The target was a PEP-CTERM protein-sorting domain-containing protein from Massilia.

Target sequence: MMKKLAGALALGAFAVSAQAATHTFDWSFDGFYNTRYGTFEADKSASGRFVVDDVNLDGQFAASELRSFVYSGTDFMKCAPGPGEKCEVSGFSYAPGKQPNFNVSVGYFGGSTAHYLGLISIDGQAGIFEHMRMDDWWSETQFQSTEETRFSISEVSAVPEPQTYLMFGVGMLALAGMARRRASR

Starting binder sequence: MTKKELKEILMKNALEAIRFMRFLEKHFGIDVKISDFTDEEIKEIYEAFEKELKEEFKEEGLEEYYEKR

In silico complex, binder last:
């Protein structure tokens, strides 16, 4: 398919891709051992998405190549923690096809409250540490990966633009229709 | 929902607790406590929290992660 199109268009496409050459990976860990209760929780999971720039071609991505790191809907490269807050990702490295290394932490330390979440992935193992204090109650739980924990990671394709434009256009039509019906009442 | 039920939910998921407490302090101030509200008020606050959080996930293109949380 691409063999017959290796001309200037292929070179042009490659050059454009190199300028926007990012790679997006979806990852998940499913199932953790709850050390507080001594049970494996198959429904305890952690999942996210990271984006890296491919600035070298050695098949590995270093922390300097990380552009975005999303865990459970928060981008830990773009959070702006204020006083008494923590929100960071560190220790990132990824060799495609393996488990990435990273340490993600978010914390909120206010008046009578203290909350902290750490998710660490290192050397093929993972752990979640949770500390929560509200008023006079608190809990602390460490979750650990085991051989029963399922890790997966896959590269995702570029955003499907036709779906995005279609949804926008359909949404605008729906709003216009509702406004017209209200006005004609 | 009651304050007891909310506490049980938040005690199971620290990221949810952090998000909720940030939301609560954003709207009511840094010294707010869950005990400052009635169960009826907490129900309304939690519903508003979930709606705002869902909208944030949609705007980031991450709605699938909202359903998984």
């Amino acid at each position: 398919m691409m063999k017959k199109l290796a001309g200037a268009l292929a070179l042009g496409a490659f050059a454009v891709s190199a300028q926007a050459a990012t790679h997006t990976f979806d990852w998940s860990f499913d199932g953790f051992y709850n050390t507080r209760y001594g049970t494996f929780e198959a429904d305890k999971s952690a999942s996210g998405r990271f984006v890296v720039d491919d600035v070298n071609l050695d098949g590995q991505f270093a922390a300097s190549e990380l552009r975005s790191f999303v865990y459970s809907g928060t981008d830990f490269m773009k959070c702006a923690p204020g006083p008494g807050e923590k929100c960071e990702v560190s220790g990132f490295s990824y060799a495609p096809g393996k488990q990435p290394n990273f340490n993600v932490s978010v914390g909120y330390f206010g008046g009578s409250t203290a909350h902290y979440l750490g998710l660490i992935s290192i050397d093929g193992q993972a752990g979640i540490f949770e500390h929560m204090r509200m008023d006079d109650w608190w809990s602390e739980t460490q979750f650990q990966s085991t051989e029963e924990t399922r890790f997966s990671i896959s590269e995702v394709s570029a955003v499907p633009e036709p779906q995005t434009y279609l949804m926008f256009g359909v949404g605008m039509l729906a709003l216009a229709g509702m406004a017209r019906r209200r006005a004609s009442r | 929902m009651t304050k007891k039920e909310l506490k049980e939910i938040l005690m199971k998921n620290a990221l949810e607790a952090i998000r909720f407490m940030r939301f609560l302090e954003k709207h009511f101030g840094i010294d707010v406590k869950i005990s400052d509200f009635t169960d009826e008020e907490i129900k309304e606050i939690y519903e508003a929290f979930e709606k705002e959080l869902k909208e944030e996930f949609k705007e980031e293109g991450l709605e699938e992660y909202y359903e998984k949380r």

All structures here were generated by a model, and every effect on binding was predicted from those structures rather than measured.

The first variant put glutamine in place of Leu10, in the binder's first helix, and proline in place of Tyr65, in its fourth. The starting design had no reliable placement on the target, so neither old residue had known partners. The pair was expected to hurt, and both mutations were dropped. The variant could not be placed reliably either. Proline tends to break helices, but its effect could not be separated from that of the glutamine.

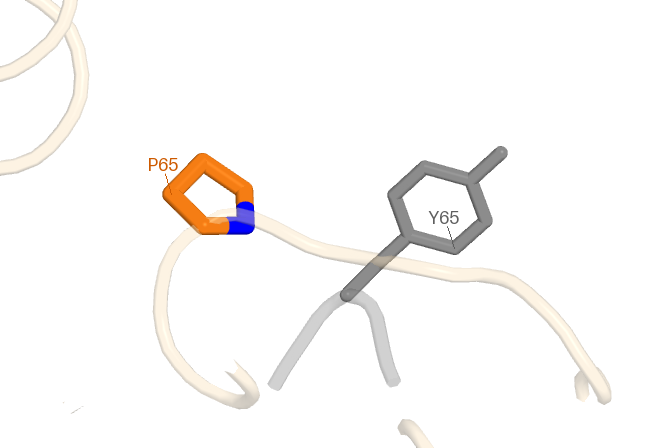
Proline in place of Tyr65 with the old binder overlaid on the new pose, in a scheme of gray for old side chains, orange for new and blue for target residues, none of which is near enough to appear here. Throughout, dashed lines are the polar contacts of just the one model drawn; only those that persist from model to model count as bonds in the text.

Threonine was tried in place of Ile34, a binder loop residue whose contacts were likewise unknown. Predicted binding stayed about level, and the starting sequence remained the working design. Thr34 lay against the target's Met134 and hydrogen-bonded to Asp135, partly through backbone atoms. Plausible as these contacts looked, they brought no net benefit.

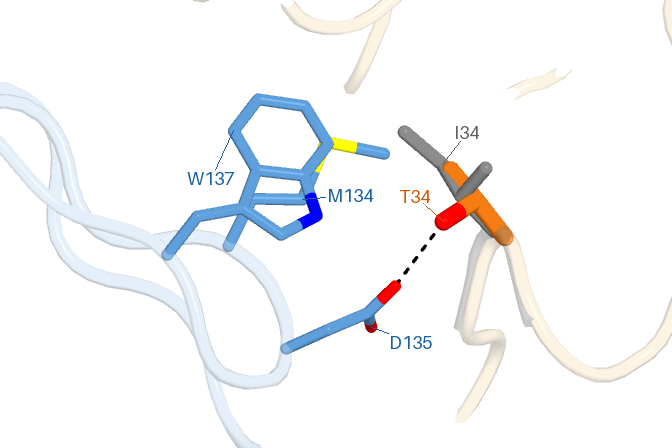
Threonine in place of Ile34 near the target's Met134, Asp135 and Trp137, with the old binder overlaid on the new pose.

Next came arginine in place of Met11, a first-helix residue that also had no established partner. This was a predicted gain, and the variant became the working design. Arg11 rested on the target's Trp137. Arginine's flat, positively charged end pairs well with aromatic rings, which may have helped the binder settle into a defined position.

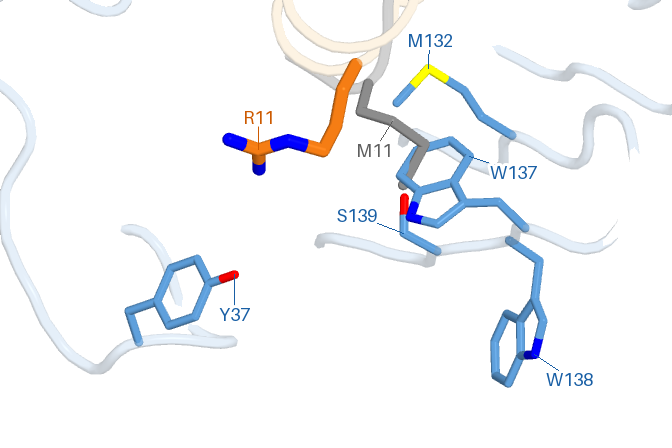
Arginine in place of Met11, with the target's Tyr37, Met132, Trp137, Trp138 and Ser139.

Another variant carried arginine in place of Lys33, which only grazed the target's Ser112 and Asp135 from a binder loop. It was expected to hurt and was set aside. Arg33 kept the positive charge and brushed the same residues just as lightly, so the contacts offered no explanation.

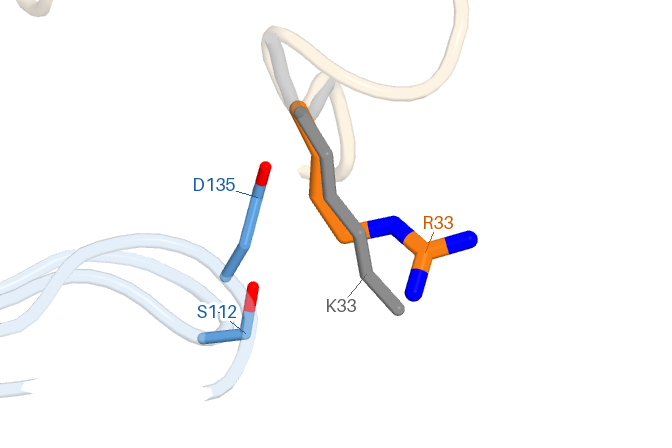
Arginine in place of Lys33, with the target's Ser112 and Asp135.

Threonine then went in place of Ile18, in the binder's second helix. The isoleucine had nestled among the target's Val106, Tyr108, His115 and Tyr116, a largely aromatic patch of β-strand surface. The result was a large predicted loss, and Ile18 stayed. The model could no longer position the binder with confidence. A shorter, more polar side chain probably covered too little of the patch to hold the helix there.

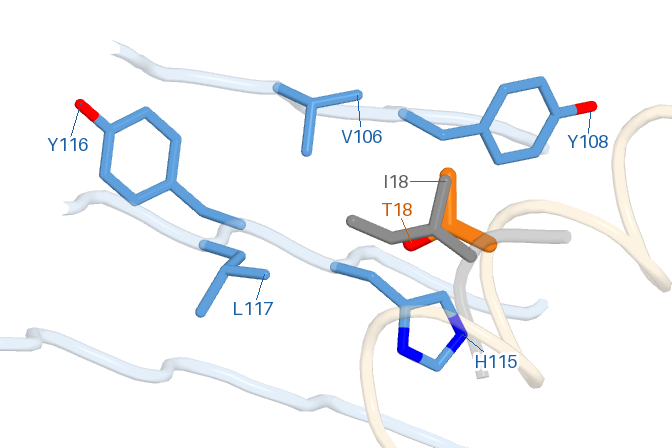
Threonine in place of Ile18, with the target's Val106, Tyr108, His115, Tyr116 and Leu117.

In the binder's third helix, glutamate was put in place of Phe57, whose ring lay against Gly73 in a target loop. This was expected to hurt badly and was not kept. No dependable binding position emerged. Glycine leaves its backbone exposed for a flat ring to cover, and a charged carboxylate was probably a poor substitute.

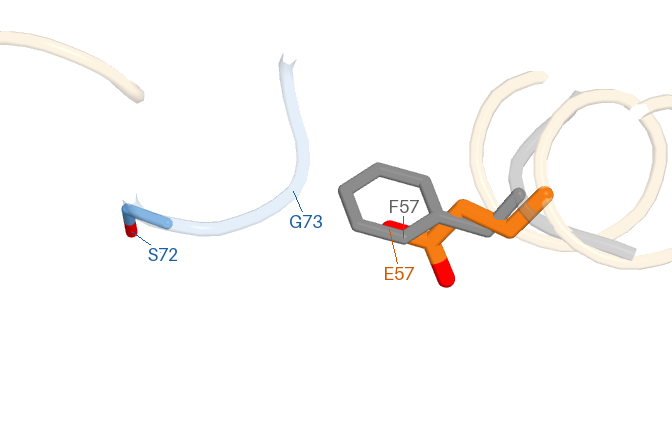
Glutamate in place of Phe57 near the target's Ser72 and Gly73, with the variant overlaid on the earlier pose.

The following variant had glutamine in place of Arg11, the binder residue resting on the target's Trp137. A predicted loss left the arginine in the working design. Gln11 still touched Trp137. Among other changes, the binder's Tyr65 gained a hydrogen bond to the backbone of target Gly48, its Met21 left target Thr113, and its Glu64 approached the similarly charged target Asp26. Since both neutral residues, methionine and glutamine, fared worse than arginine, a positive charge beside the ring may have mattered.

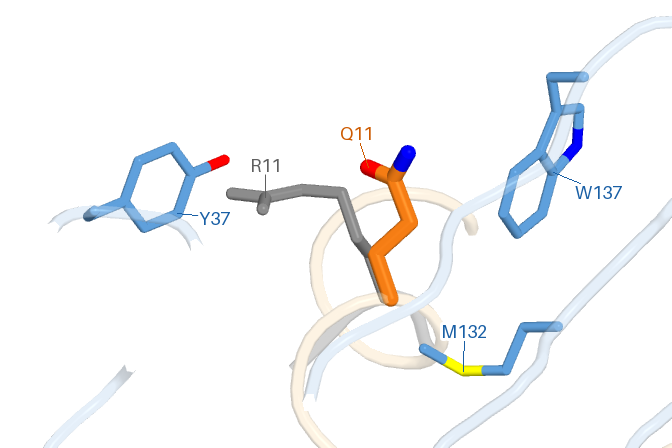
Glutamine in place of Arg11, with the target's Tyr37, Met132 and Trp137.

Valine was tested in place of Ile18, which sat among the target's Val106, Tyr108, His115 and Tyr116. It was expected to hurt, and isoleucine was retained. The binder's placement again became uncertain, although the predicted loss was smaller than with threonine. Valine is nonpolar but one carbon shorter than isoleucine, so the comparison suggested that both reach and hydrophobicity counted here.

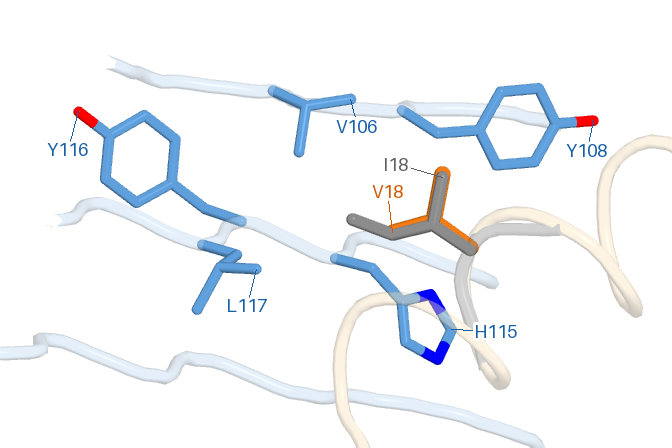
Valine in place of Ile18 near the target's Val106, Tyr108, His115, Tyr116 and Leu117, with the variant overlaid on the earlier pose.

Two mutations then came together: lysine in place of Glu25, in the binder's second helix, and tryptophan in place of Tyr65, in its fourth. Glu25 had touched and hydrogen-bonded to the target's Tyr108, while Tyr65 had leaned on the target's Val70 and Gly73. They produced a large predicted gain, and both joined Arg11 in the working design.

The binder shifted on the target. Lys25 stayed against target Tyr108, formed a salt bridge with Glu85 and hydrogen-bonded to the backbone of Pro83. Trp65 spread across target Ser47, Gly48 and Gly73. The binder's Leu15 and Ile18 also picked up target Val106 and Gly107, respectively, while some contacts elsewhere lapsed. Reversing the charge near an acidic residue and laying a broader ring over small residues were both plausible benefits, but neither mutation was tested alone.

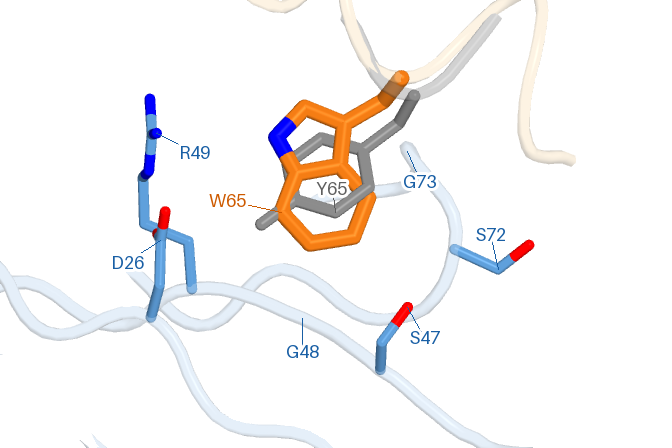
Tryptophan in place of Tyr65 near the target's Asp26, Ser47, Gly48, Arg49, Ser72 and Gly73, with the old binder overlaid on the new pose.

Valine was introduced in place of Ala14, which faced the target's Leu117, Glu130 and Met132 from the binder's second helix. The mutation was expected to help and was carried into the working design. Val14 kept those partners and reached target His115 as well, while the binder's Phe28 gained contact with target Arg182. The two extra methyl groups probably filled space that alanine had left open, one helical turn from Ile18.

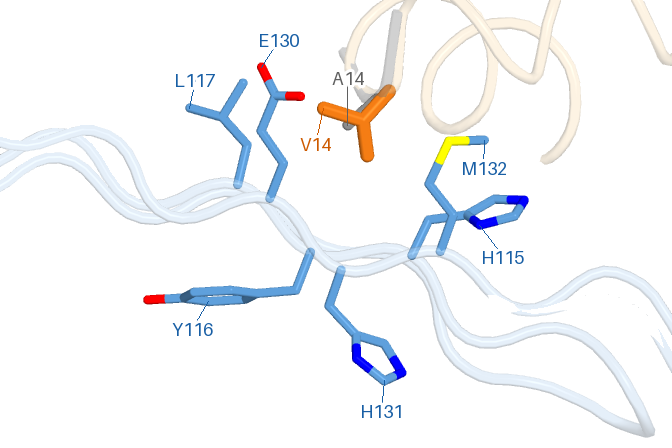
Valine in place of Ala14, with the target's His115, Tyr116, Leu117, Glu130, His131 and Met132.

A further variant placed proline in place of Arg22, a second-helix residue that formed a salt bridge with the target's Glu85. The predicted loss was large, and the mutation was discarded. The model found no trustworthy arrangement for the complex. Proline removed the charge and, lacking a backbone amide hydrogen, may also have distorted the helix carrying Val14, Ile18 and Lys25.

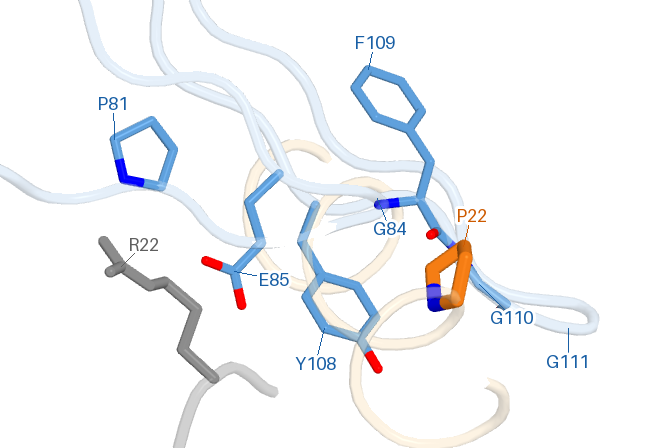
Proline in place of Arg22 near the target's Pro81, Glu85 and Tyr108, with the variant overlaid on the earlier pose.

Glycine was tried in place of Ile18, which by then touched the target's Val106, Gly107, Tyr108, His115 and Tyr116. This was expected to hurt severely, so the working design was unchanged. Gly18 made only a glancing contact with target His115. The binder's Val14 and Ala17 also lost target Met132 and His115, respectively, and new contacts from its Leu10 and Met21 did not compensate. As with valine and threonine, the likely problem was an underfilled patch, perhaps worsened by glycine's tendency to loosen helices.

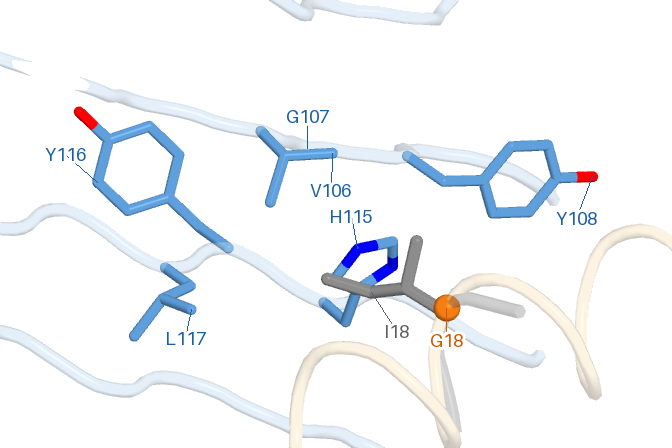
Glycine in place of Ile18, with the target's Val106, Gly107, Tyr108, His115, Tyr116 and Leu117.

Leucine went in place of Phe57, the binder's ring over target Gly73. The variant showed a large predicted loss and was not adopted. Leu57 still touched Gly73, but the binder moved, and its Phe23, His27 and Phe28 all came away from Leu175 in a target helix. Hydrophobicity alone was apparently not enough. The ring's size and flatness may have set the angle at which the whole binder sat.

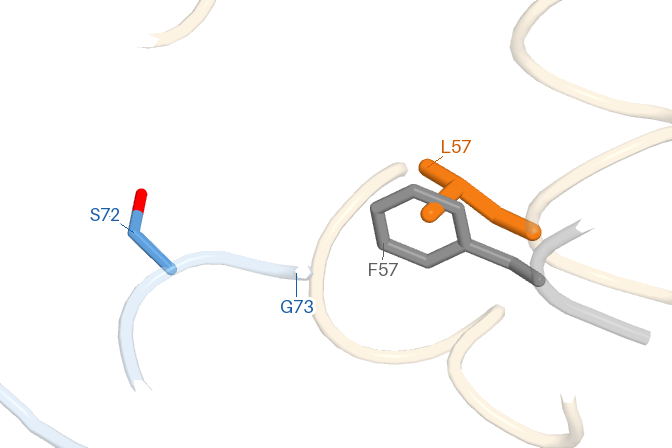
Leucine in place of Phe57, with the target's Ser72 and Gly73.

The same contact with target Gly73 was altered by putting threonine in place of Phe57. This too was expected to hurt greatly, and phenylalanine stayed. Thr57 had no lasting contact with the target, and the binder shifted. Its Arg19 lost a hydrogen bond to the backbone of target Ser72, and its Phe23 left target Leu175. Together with glutamate and leucine, this pointed to a need for an aromatic ring.

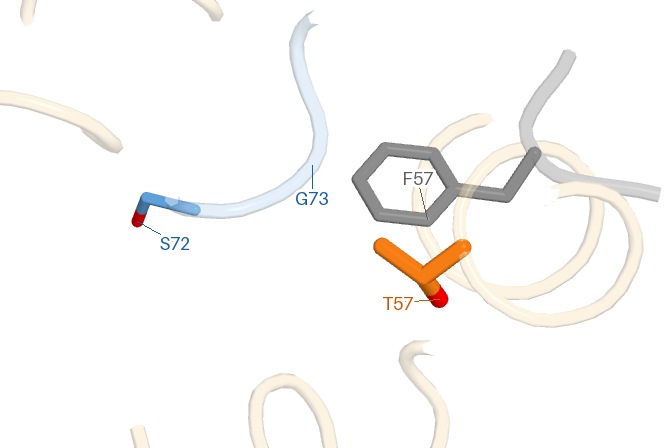
Threonine in place of Phe57, with the target's Ser72 and Gly73.

One variant combined tyrosine in place of Glu59, in the binder's third helix, with methionine in place of Trp65. Glu59 had only skimmed the target's Tyr165, whereas Trp65 covered target Ser47, Gly48, Ser72 and Gly73. A large predicted loss followed, and neither mutation was kept. Tyr59 found no consistent partner. Met65 held on to target Gly48 and Gly73 but exchanged the serines for Arg49 and Val70, and the binder's Ile18 lost target Tyr108. A flexible chain may have covered this surface less well than a rigid ring, though Tyr59 could have shared the blame.

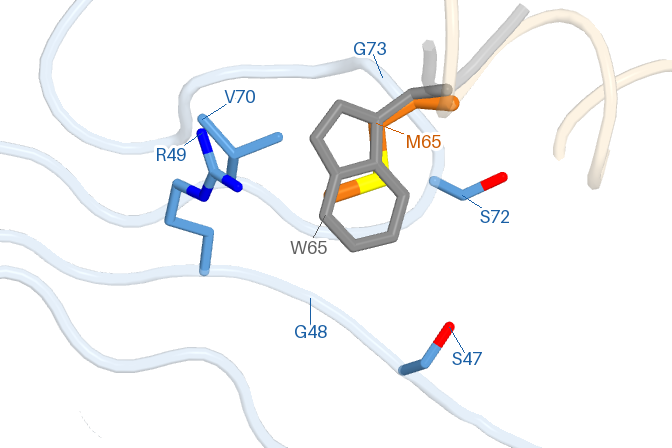
Methionine in place of Trp65, with the target's Ser47, Gly48, Arg49, Val70, Ser72 and Gly73.

Histidine was put in place of Arg22, the binder residue salt-bridged to target Glu85. It was expected to hurt, and the arginine remained. His22 made a hydrogen bond to Glu85 but no salt bridge, and as the binder shifted, its Phe23, His27 and Phe28 lost target Leu175. Histidine is shorter and mostly uncharged at neutral pH, so both this result and the proline one fitted a preference for a long, positive side chain.

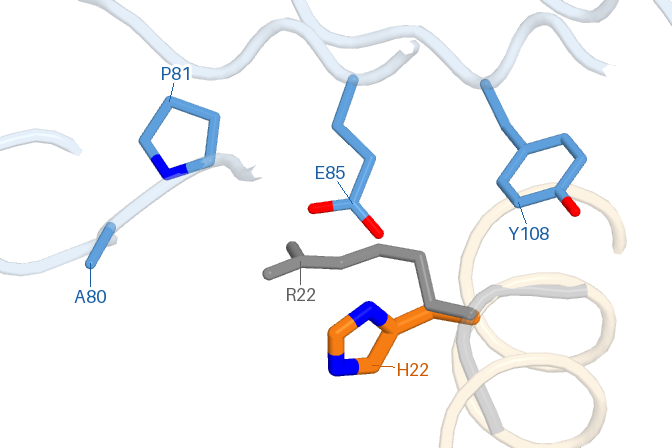
Histidine in place of Arg22, with the target's Ala80, Pro81, Glu85 and Tyr108.

Asparagine in place of Lys25 was paired with tyrosine in place of Phe57. Lys25 had engaged the target's Pro83, Glu85 and Tyr108, and Phe57 had covered target Gly73. The combination gave a predicted loss and was dropped. Asn25 scarcely reached target Glu85 and Tyr108, while Tyr57 kept Gly73 and added a hydrogen bond to the backbone of target Ser72. The binder's Asp36 also lost its salt bridge to target Arg182, and its Glu60 came near the negatively charged target Asp75. Losing the lysine's reach and charge was a plausible cause, but the effect of the tyrosine alone remained unknown.

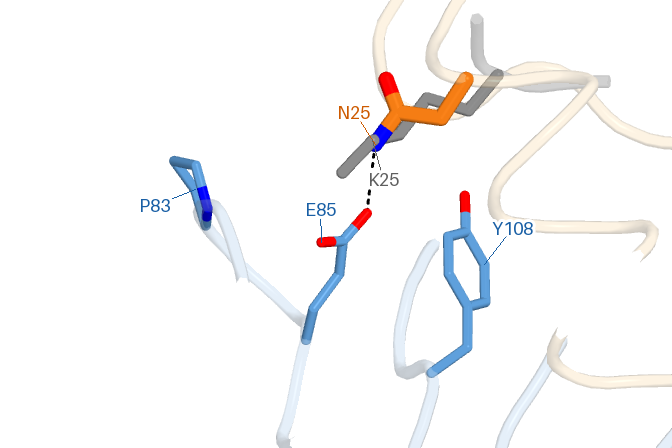
Asparagine in place of Lys25, with the target's Pro83, Glu85 and Tyr108.

The best design overall carried arginine in place of Met11, valine in place of Ala14, lysine in place of Glu25 and tryptophan in place of Tyr65. It showed a large predicted gain over the start, and its interface was modelled with confidence.

Final binder sequence: MTKKELKEILRKNVLEAIRFMRFLKKHFGIDVKISDFTDEEIKEIYEAFEKELKEEFKEEGLEEWYEKR

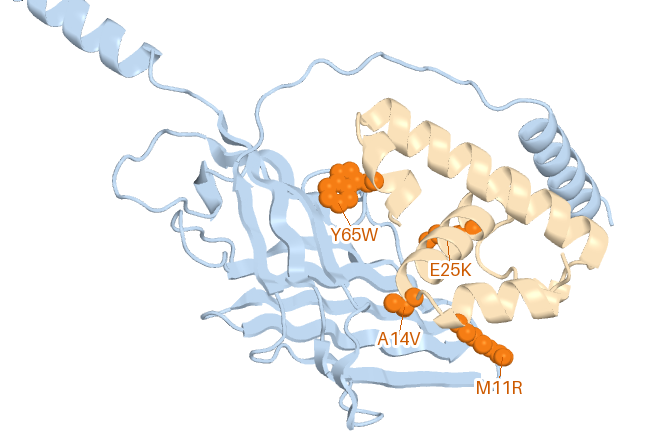
The whole final complex, with the target in pale blue, the binder in pale orange and the side chains that differ from the start as orange spheres.

The predictions favored a binder whose second helix fitted closely against the target's strands, with isoleucine at binder position 18 filling the patch around target Val106, Tyr108 and His115, and valine at 14 beside target Leu117 and Met132. Long, positive side chains were preferred on either side: arginine at 11 against target Trp137, and arginine at 22 and lysine at 25 toward target Glu85. Aromatic rings suited the target's small residues, with phenylalanine at 57 over Gly73 and tryptophan at 65 over Ser47, Gly48, Ser72 and Gly73. The evidence for positions 25 and 65 came only from paired mutations. The binder's Phe23, His27, Phe28 and Ile45 also met the target's hydrophobic helix around Leu175, although none was mutated to test its role.

The predictions disfavored smaller or more polar residues at binder position 18, nonaromatic residues at 57, loss of the positive charge at 11 or 22, and proline within the second helix. An added contact was not enough on its own: a salt bridge from the binder's Lys7 to the target's Asp135 appeared in several variants that were all expected to hurt. The favored designs kept the close fit, the charge pairs and the aromatic contacts together.